The starting design is a 65-residue minibinder that sits against the regulatory protein RecX from Pseudomonadota, chiefly through its first helix. All structures and outcomes here are computed predictions, and none comes from an experiment.

Target sequence: MENDEKKPVSPRKKRKITPERLKNVALYYLERFDSSADNLRRVLNRRVFDHARENPDFDRRQAEAWIEDIIAGFERVGYLDDARYAEAKISAYLAAGKPERWIRQKMKQKGVQDEVTEEILSATEIDEEKAAENFARKKKIGPFRKSGEERNACRQKDLAALVRAGFGYEIAKNVIGGEFFDESI

Starting binder sequence: RRLTPRERRFQRLGLRFHVLLNKRQQNRASGSPSARDDRAFAESRAQLRREFPPAFERLLEEINA

Modelled complex:
């Protein structure tokens, strides 16, 4: 009877984090971005972290459990699949000429477990020398410089560029070409 | 582990549907219904019902669980 909703019960300006709100954040994220499960977990934990700073009594352990439930549900319906995500990304990186070392690091940054990355790389026929050649062609270095004089003058610089990009040293030497050893006894 | 082209299409459309469903629910909870969002939701639902009847039924079951 004395129920006079005197408070401005209008949609609350600062709503508590709920499993439903975290699911909303996750859904909107996945509409815009492909993601690994671990990356999405980090996105949701950031939202929880920001909330906890303003709400000291907030139960972060409970929110972590909500996040795991969301991740598991999204895996069941196929919104998240790290193996499929990794296959698509690794295929694109290989087509772009990225070396395996660069790919391993990038996939780790994206939250893909190392064994998932290695399984895909080991099952893929990779010609890293061809990839290094394409890198050099795109950057116009090594044999793809316009003159032999320039190629000779920049040989060590160009070799370093390939190695810095993540290509193996012997592969980089083969691609840049020329003699890298001294026969002067 | 690779999805067929049809399975990839269902996954993409199902995710879009879930986003639209969630947006519609949020609009209702905040008292701010949107005719544009409601139309997008209905179009997405109709498309999935037409193109993927059994798979869409399973998706609804998972969402409502």
């Amino acid at each position: 009877m004395e129920n006079d909703e005197k408070k401005p019960v209008s949609p609350r300006k600062k709503r508590k984090i709920t499993p439903e709100r975290l699911k909303n954040v996750a859904l909107y994220y996945l509409e815009r971005f492909d993601s690994s499960a671990d990356n999405l977990r980090r996105v949701l934990n950031r939202r929880v972290f920001d909330h906890a700073r303003e709400n000291p009594d907030f139960d972060r352990r409970q929110a972590e459990a909500w996040i795991e439930d969301i991740i598991a549900g999204f895996e069941r319906v196929g919104y998240l699949d790290d193996a499929r995500y990794a296959e698509a990304k690794i295929s694109a990186y290989l087509a772009a000429g990225k070396p395996e070392r660069w790919i391993r690091q990038k996939m780790k940054q994206k939250g893909v477990q190392d064994e998932v990355t290695e399984e895909i790389l080991s099952a893929t026929e990779i010609d890293e020398e061809k990839a290094a050649e394409n890198f050099a062609r795109k950057k116009k270095i090594g044999p793809f410089r316009k003159s032999g004089e320039e190629r000779n003058a920049c040989r060590q610089k160009d070799l370093a560029a390939l190695v810095r990009a993540g290509f193996g040293y012997e592969i980089a030497k083969n691609v840049i070409g020329g003699e890298f050893f001294d026969e002067s006894i | 582990r690779r999805l067929t082209p049809r399975e990839r299409r269902f996954q993409r459309l199902g995710l879009r549907f879930h986003v639209l469903l969630n947006k519609r629910q949020q609009n209702r909870a905040s008292g701010s219904p949107s005719a544009r969002d409601d139309r997008a939701f209905a179009e997405s639902r109709a498309q999935l019902r037409r193109e993927f009847p059994p798979a869409f039924e399973r998706l609804l079951e998972e969402i409502n669980a």

Along binder helix 1, Leu15, His18 and Val19 cover a target patch formed by Leu27, Tyr28, Leu30, Glu31 and Tyr79, while the binder's Gln11, Arg16 and Asn22 add polar contacts. His18 also hydrogen-bonds to target Tyr79. The binder's opening loop rests on target Ala83 and Arg84, and helix 3 reaches target Arg76 and Val77. Each mutant is compared with the parent sequence, meaning the best design so far.

Binder Leu15 lies against target Leu30 and Tyr79. How does Leu15→Ile alter the interaction?

Prediction: The interaction is essentially unaltered, and the parent sequence stays. Isoleucine keeps both contacts and adds target Leu27 and Glu31. Binder Arg8 gains a salt bridge to target Asp34, while binder Arg16 loses its bridge to Glu31, so gains and losses may cancel.

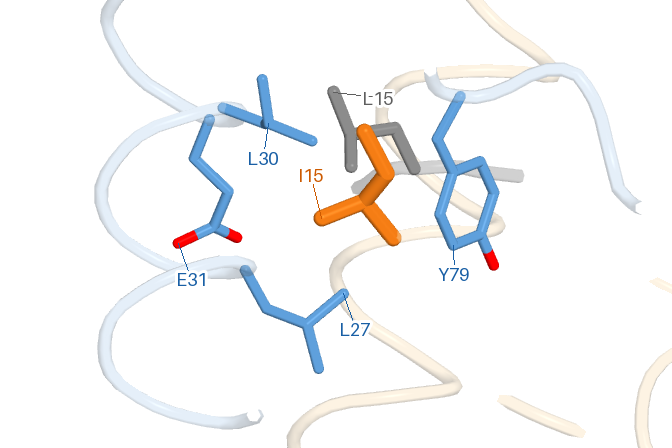
Leu15→Ile, with the old side chain gray, the new one orange, and target Leu27, Leu30, Glu31 and Tyr79 blue. The close-ups each come from a single predicted structure, whose polar contacts are dashed; only those that persist from model to model count as bonds in the text.

Binder Leu59, in helix 3, grazes target Val77 and Tyr79. How does Leu59→Ile alter recognition of the target?

Prediction: Recognition worsens sharply, and the mutant has no reliable placement on the target. Isoleucine branches next to the backbone, which may disturb the packing of this helix.

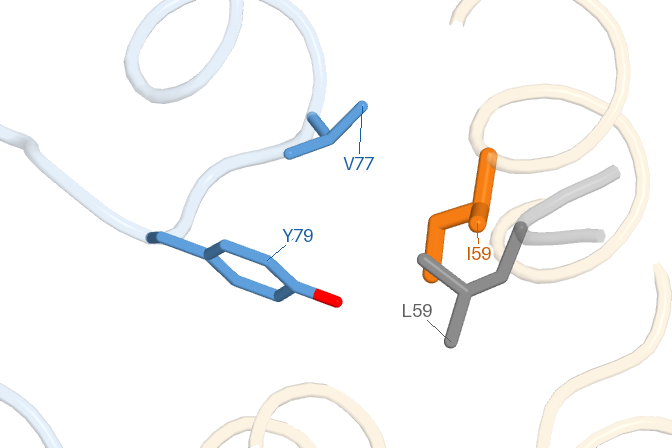
Leu59→Ile beside target Val77 and Tyr79.

At the same lightly touching position, is Leu59→Trp an improvement on the parent sequence?

Prediction: No, it is a step backward. The binding arrangement is uncertain, so no new contacts can be trusted. The large ring is hydrophobic but may fit poorly in a space suited to leucine.

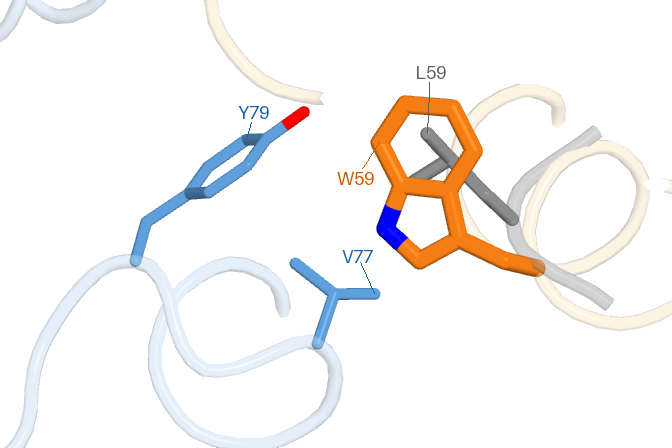
Leu59→Trp beside target Val77 and Tyr79.

Binder Gln26, in helix 1, makes no lasting contact with the target. Does Gln26→Ser improve affinity?

Prediction: No, predicted affinity is steady, and glutamine stays. Serine also fails to engage the target, suggesting that this position lies outside the working interface.

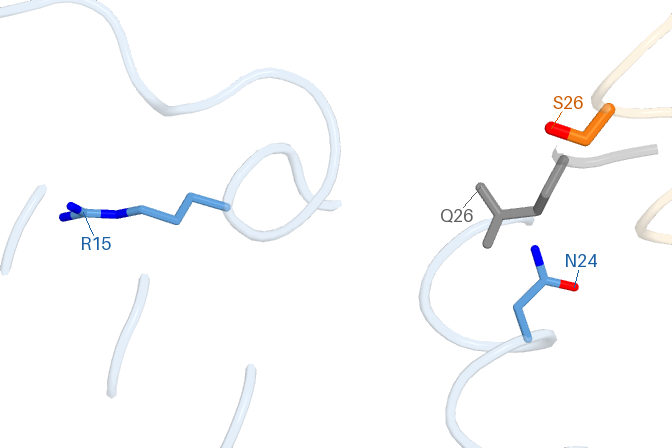
Gln26→Ser with target Arg15 and Asn24.

Is Gln26→Ala, which replaces the same unengaged glutamine, bad news for binding?

Prediction: It is neither good nor bad for modelled binding. Alanine has no stable target contact, although binder Arg1 now touches target Glu87. Alanine's preference for helices apparently adds little here, and the change is not kept.

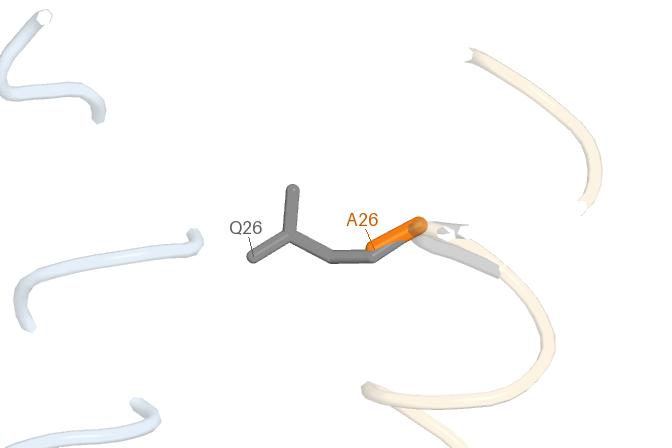
Gln26→Ala, with the old binder laid onto the new pose and no target residue near enough to draw.

Binder Leu59 has only its glancing contact with target Val77 and Tyr79. What does Leu59→Gly do to the interaction?

Prediction: The interaction is greatly diminished, with no dependable pose. Glycine removes the side chain and tends to loosen helices. Since isoleucine and tryptophan also lose ground, leucine's particular shape probably helps to seat helix 3.

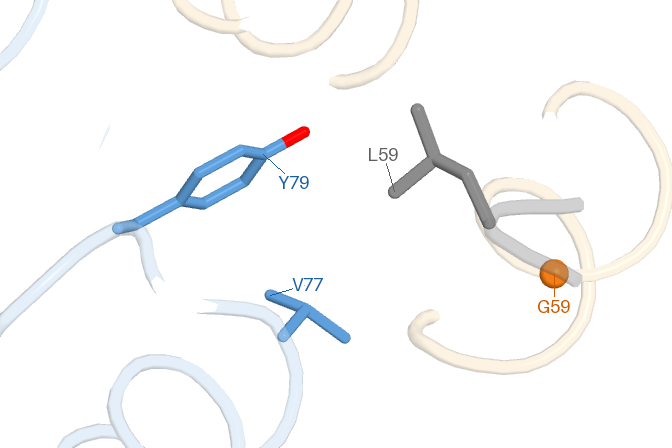
Leu59→Gly beside target Val77 and Tyr79.

Binder Gly14, in helix 1, just brushes target Tyr79. How does Gly14→Ile affect recognition?

Prediction: Recognition becomes far worse, and the binder cannot be placed with confidence. A bulky side chain may crowd target Tyr79 or the binder's own helices where glycine leaves room.

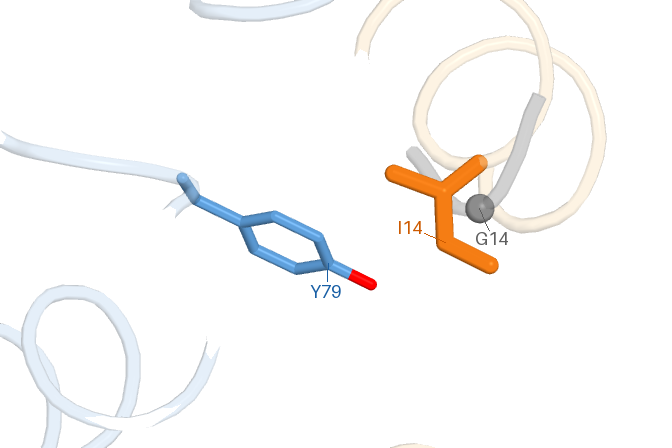
Gly14→Ile next to target Tyr79.

Binder Glu62, in helix 3, forms a salt bridge with target Arg76 and rests on Val77. Is Glu62→Asp an improvement on the parent sequence?

Prediction: Yes, it is an improvement, and it is carried forward. Asp62 keeps the Val77 contact and trades the salt bridge for a backbone hydrogen bond with Arg76. Binder Arg1 also gains a salt bridge to target Asp81. The shorter side chain may let helix 3 settle more comfortably, though the contacts do not establish the cause.

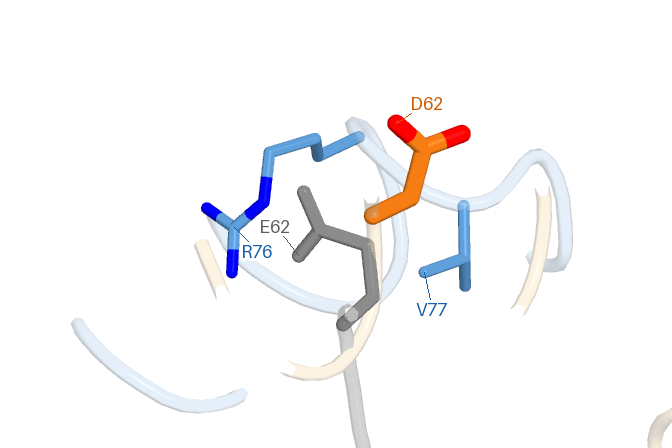
Glu62→Asp with target Arg76 and Val77.

Binder Ser32 lies in a loop and has no regular partner on the target. Does Ser32→Gln improve affinity?

Prediction: No, computed affinity is about the same, and serine stays. Glutamine finds no partner either. Binder Asp62 gains packing against target Arg76, while the bridge from binder Arg1 to target Asp81 disappears, hinting that this bridge matters little.

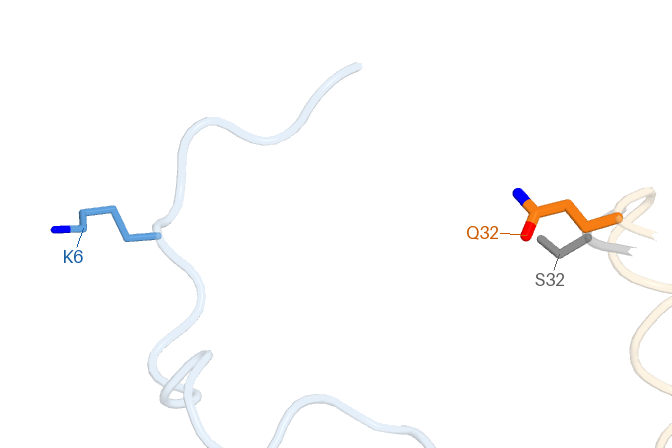
Ser32→Gln with target Lys6.

Binder Val19, in helix 1, sits against target Leu27, Tyr28 and Glu31. Is Val19→Arg bad news for binding?

Prediction: No, expected binding is neither better nor worse, so valine stays. Arginine still touches Leu27 and Tyr28, probably through its hydrocarbon stem, and forms a salt bridge with Glu31. Binder Asn22 gains a hydrogen bond to the backbone of target Glu20. These gains may be offset, as binder Leu59 loses target Val77 and binder Arg1 loses target Asp81.

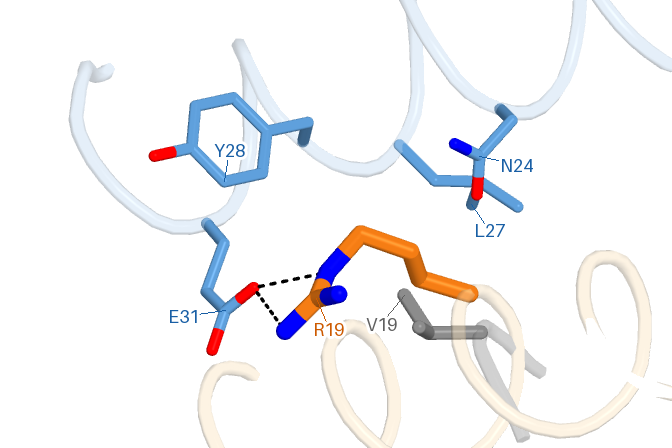
Val19→Arg among target Asn24, Leu27, Tyr28 and Glu31.

Binder Arg16, in helix 1, makes a salt bridge with target Glu31. How does Arg16→Lys alter the interaction?

Prediction: The interaction is diminished, and arginine stays. Lysine holds no steady contact with the target, and binder Arg1 loses its bridge to target Asp81. Positive charge alone seems insufficient, perhaps because Glu31 is better met by arginine's longer reach and forked tip.

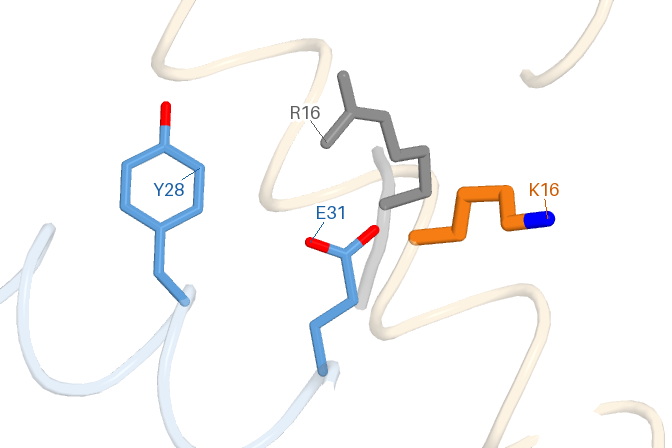
Arg16→Lys with target Tyr28 and Glu31.

Binder Gln11, in helix 1, hydrogen-bonds to the backbone of Gly78 in a target loop. How does Gln11→Leu alter recognition?

Prediction: Recognition improves, and Leu11 joins Asp62 in the parent sequence. Leucine gives up the hydrogen bond and lies against target Tyr79. Covering that aromatic ring is probably worth more than a polar contact for which water competes.

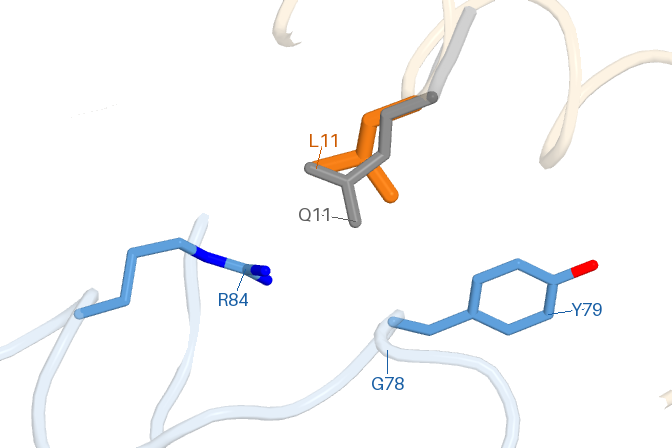
Gln11→Leu with target Gly78, Tyr79 and Arg84.

Binder Val19 contacts target Leu27, Tyr28 and Glu31. Is Val19→Thr an improvement on the parent sequence?

Prediction: No, it is a large step backward, leaving no trustworthy pose. Threonine has valine's shape but replaces a methyl group with a hydroxyl, which may be costly to bury against Leu27 and Tyr28. Arginine presumably escapes that cost by carrying its polar end on a long nonpolar stem.

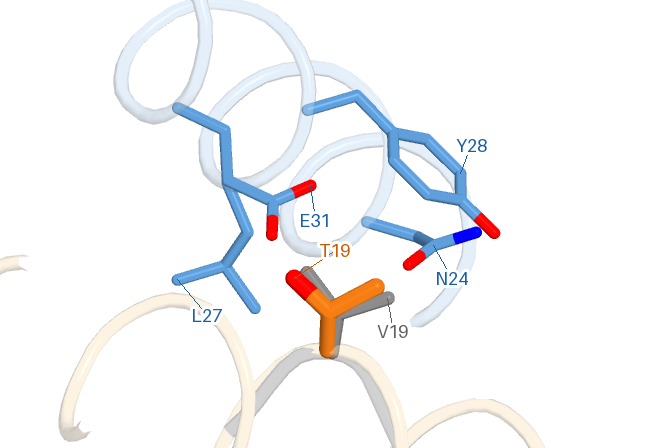
Val19→Thr laid onto the earlier design's pose, with target Asn24, Leu27, Tyr28 and Glu31.

Binder Glu57, in helix 3, has no persistent contact with the target. Does Glu57→Ala improve affinity?

Prediction: No, predicted affinity drops, and glutamate stays. Alanine does not engage the target either, so the contacts leave this result unexplained.

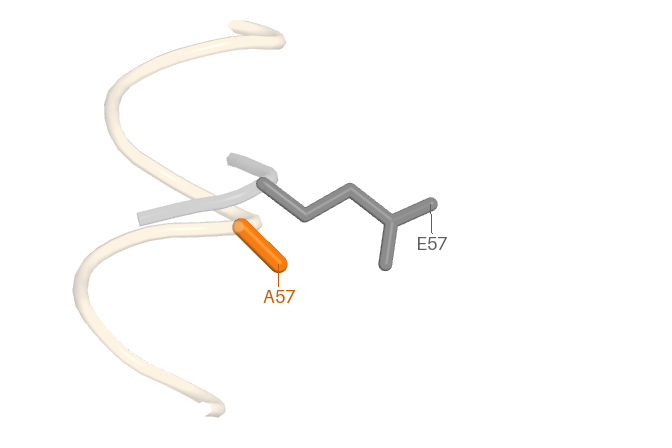
Glu57→Ala, with no target residue near enough to draw.

Binder Leu15 nestles against target Leu30 and Tyr79. Is Leu15→Tyr bad news for binding?

Prediction: Yes, it is very bad news for modelled binding, and leucine stays. The binder shifts, and Tyr15 meets target Asn24 and Leu27 instead. Binder Arg16 loses its bridge to target Glu31, and binder Leu3 leaves target Arg84. Binder Arg1 moves from target Ala83 to Ala88 and pairs with Asp34, but approaches the like charge of Arg84. The site accepts isoleucine, so tyrosine's larger, polar-tipped ring is the likely problem.

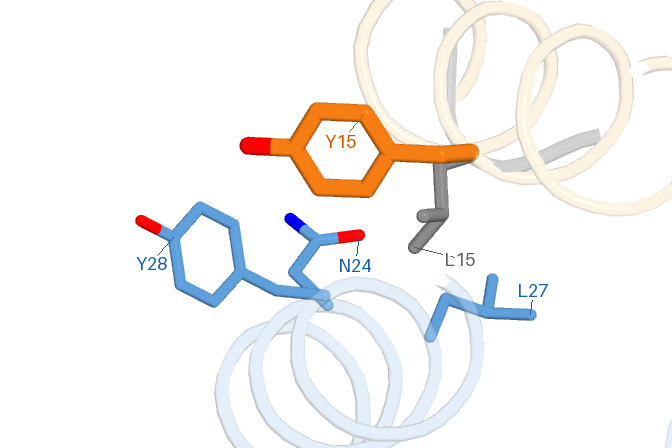
Leu15→Tyr, with the old binder laid onto the new pose, beside target Asn24, Leu27 and Tyr28.

In the current parent sequence, binder Asn22 in helix 1 hydrogen-bonds to the backbone of target Glu20. How does Asn22→Met alter the interaction?

Prediction: The interaction is enhanced, and the change is kept. Methionine lies along target Glu20, Lys23 and Asn24. Although these residues are polar, their carbon atoms probably offer a surface to which a flexible, nonpolar side chain can mould itself.

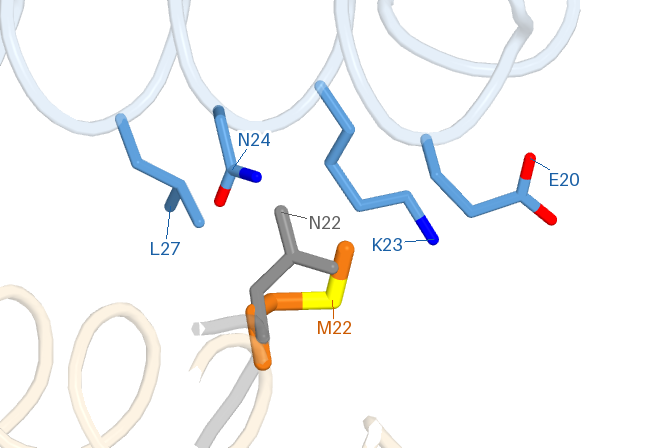
Asn22→Met with target Glu20, Lys23, Asn24 and Leu27.

The best design overall carries Gln11→Leu, Asn22→Met and Glu62→Asp. It is predicted to bind far better than the starting design, and its interface is modelled with confidence.

Final binder sequence: RRLTPRERRFLRLGLRFHVLLMKRQQNRASGSPSARDDRAFAESRAQLRREFPPAFERLLEDINA

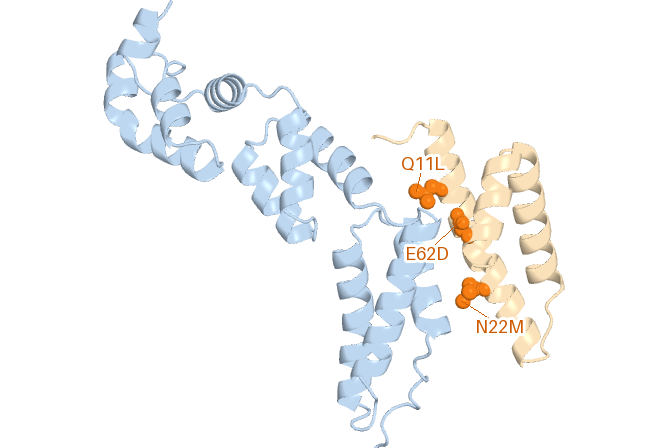
The whole final complex, with the target pale blue, the binder pale orange and the side chains that differ from the start as orange spheres.

For this target, the predictions favor a largely nonpolar face on binder helix 1. Leu11, Leu15 and His18 gather around target Tyr79, Val19 covers target Leu27 and Tyr28, and Met22 extends the packing to target Glu20, Lys23 and Asn24. Binder position 15 suits a medium aliphatic side chain, position 19 needs nonpolar character near the backbone, and position 16 prefers arginine to lysine opposite target Glu31. On binder helix 3, Leu59 and the short, acidic Asp62 are favored beside target Val77.

The predictions argue against giving the binder bulk at Gly14, tyrosine at position 15 or threonine at position 19. They also favor keeping its Leu59 and Glu57, which show that a residue with little or no target contact can still be costly to change.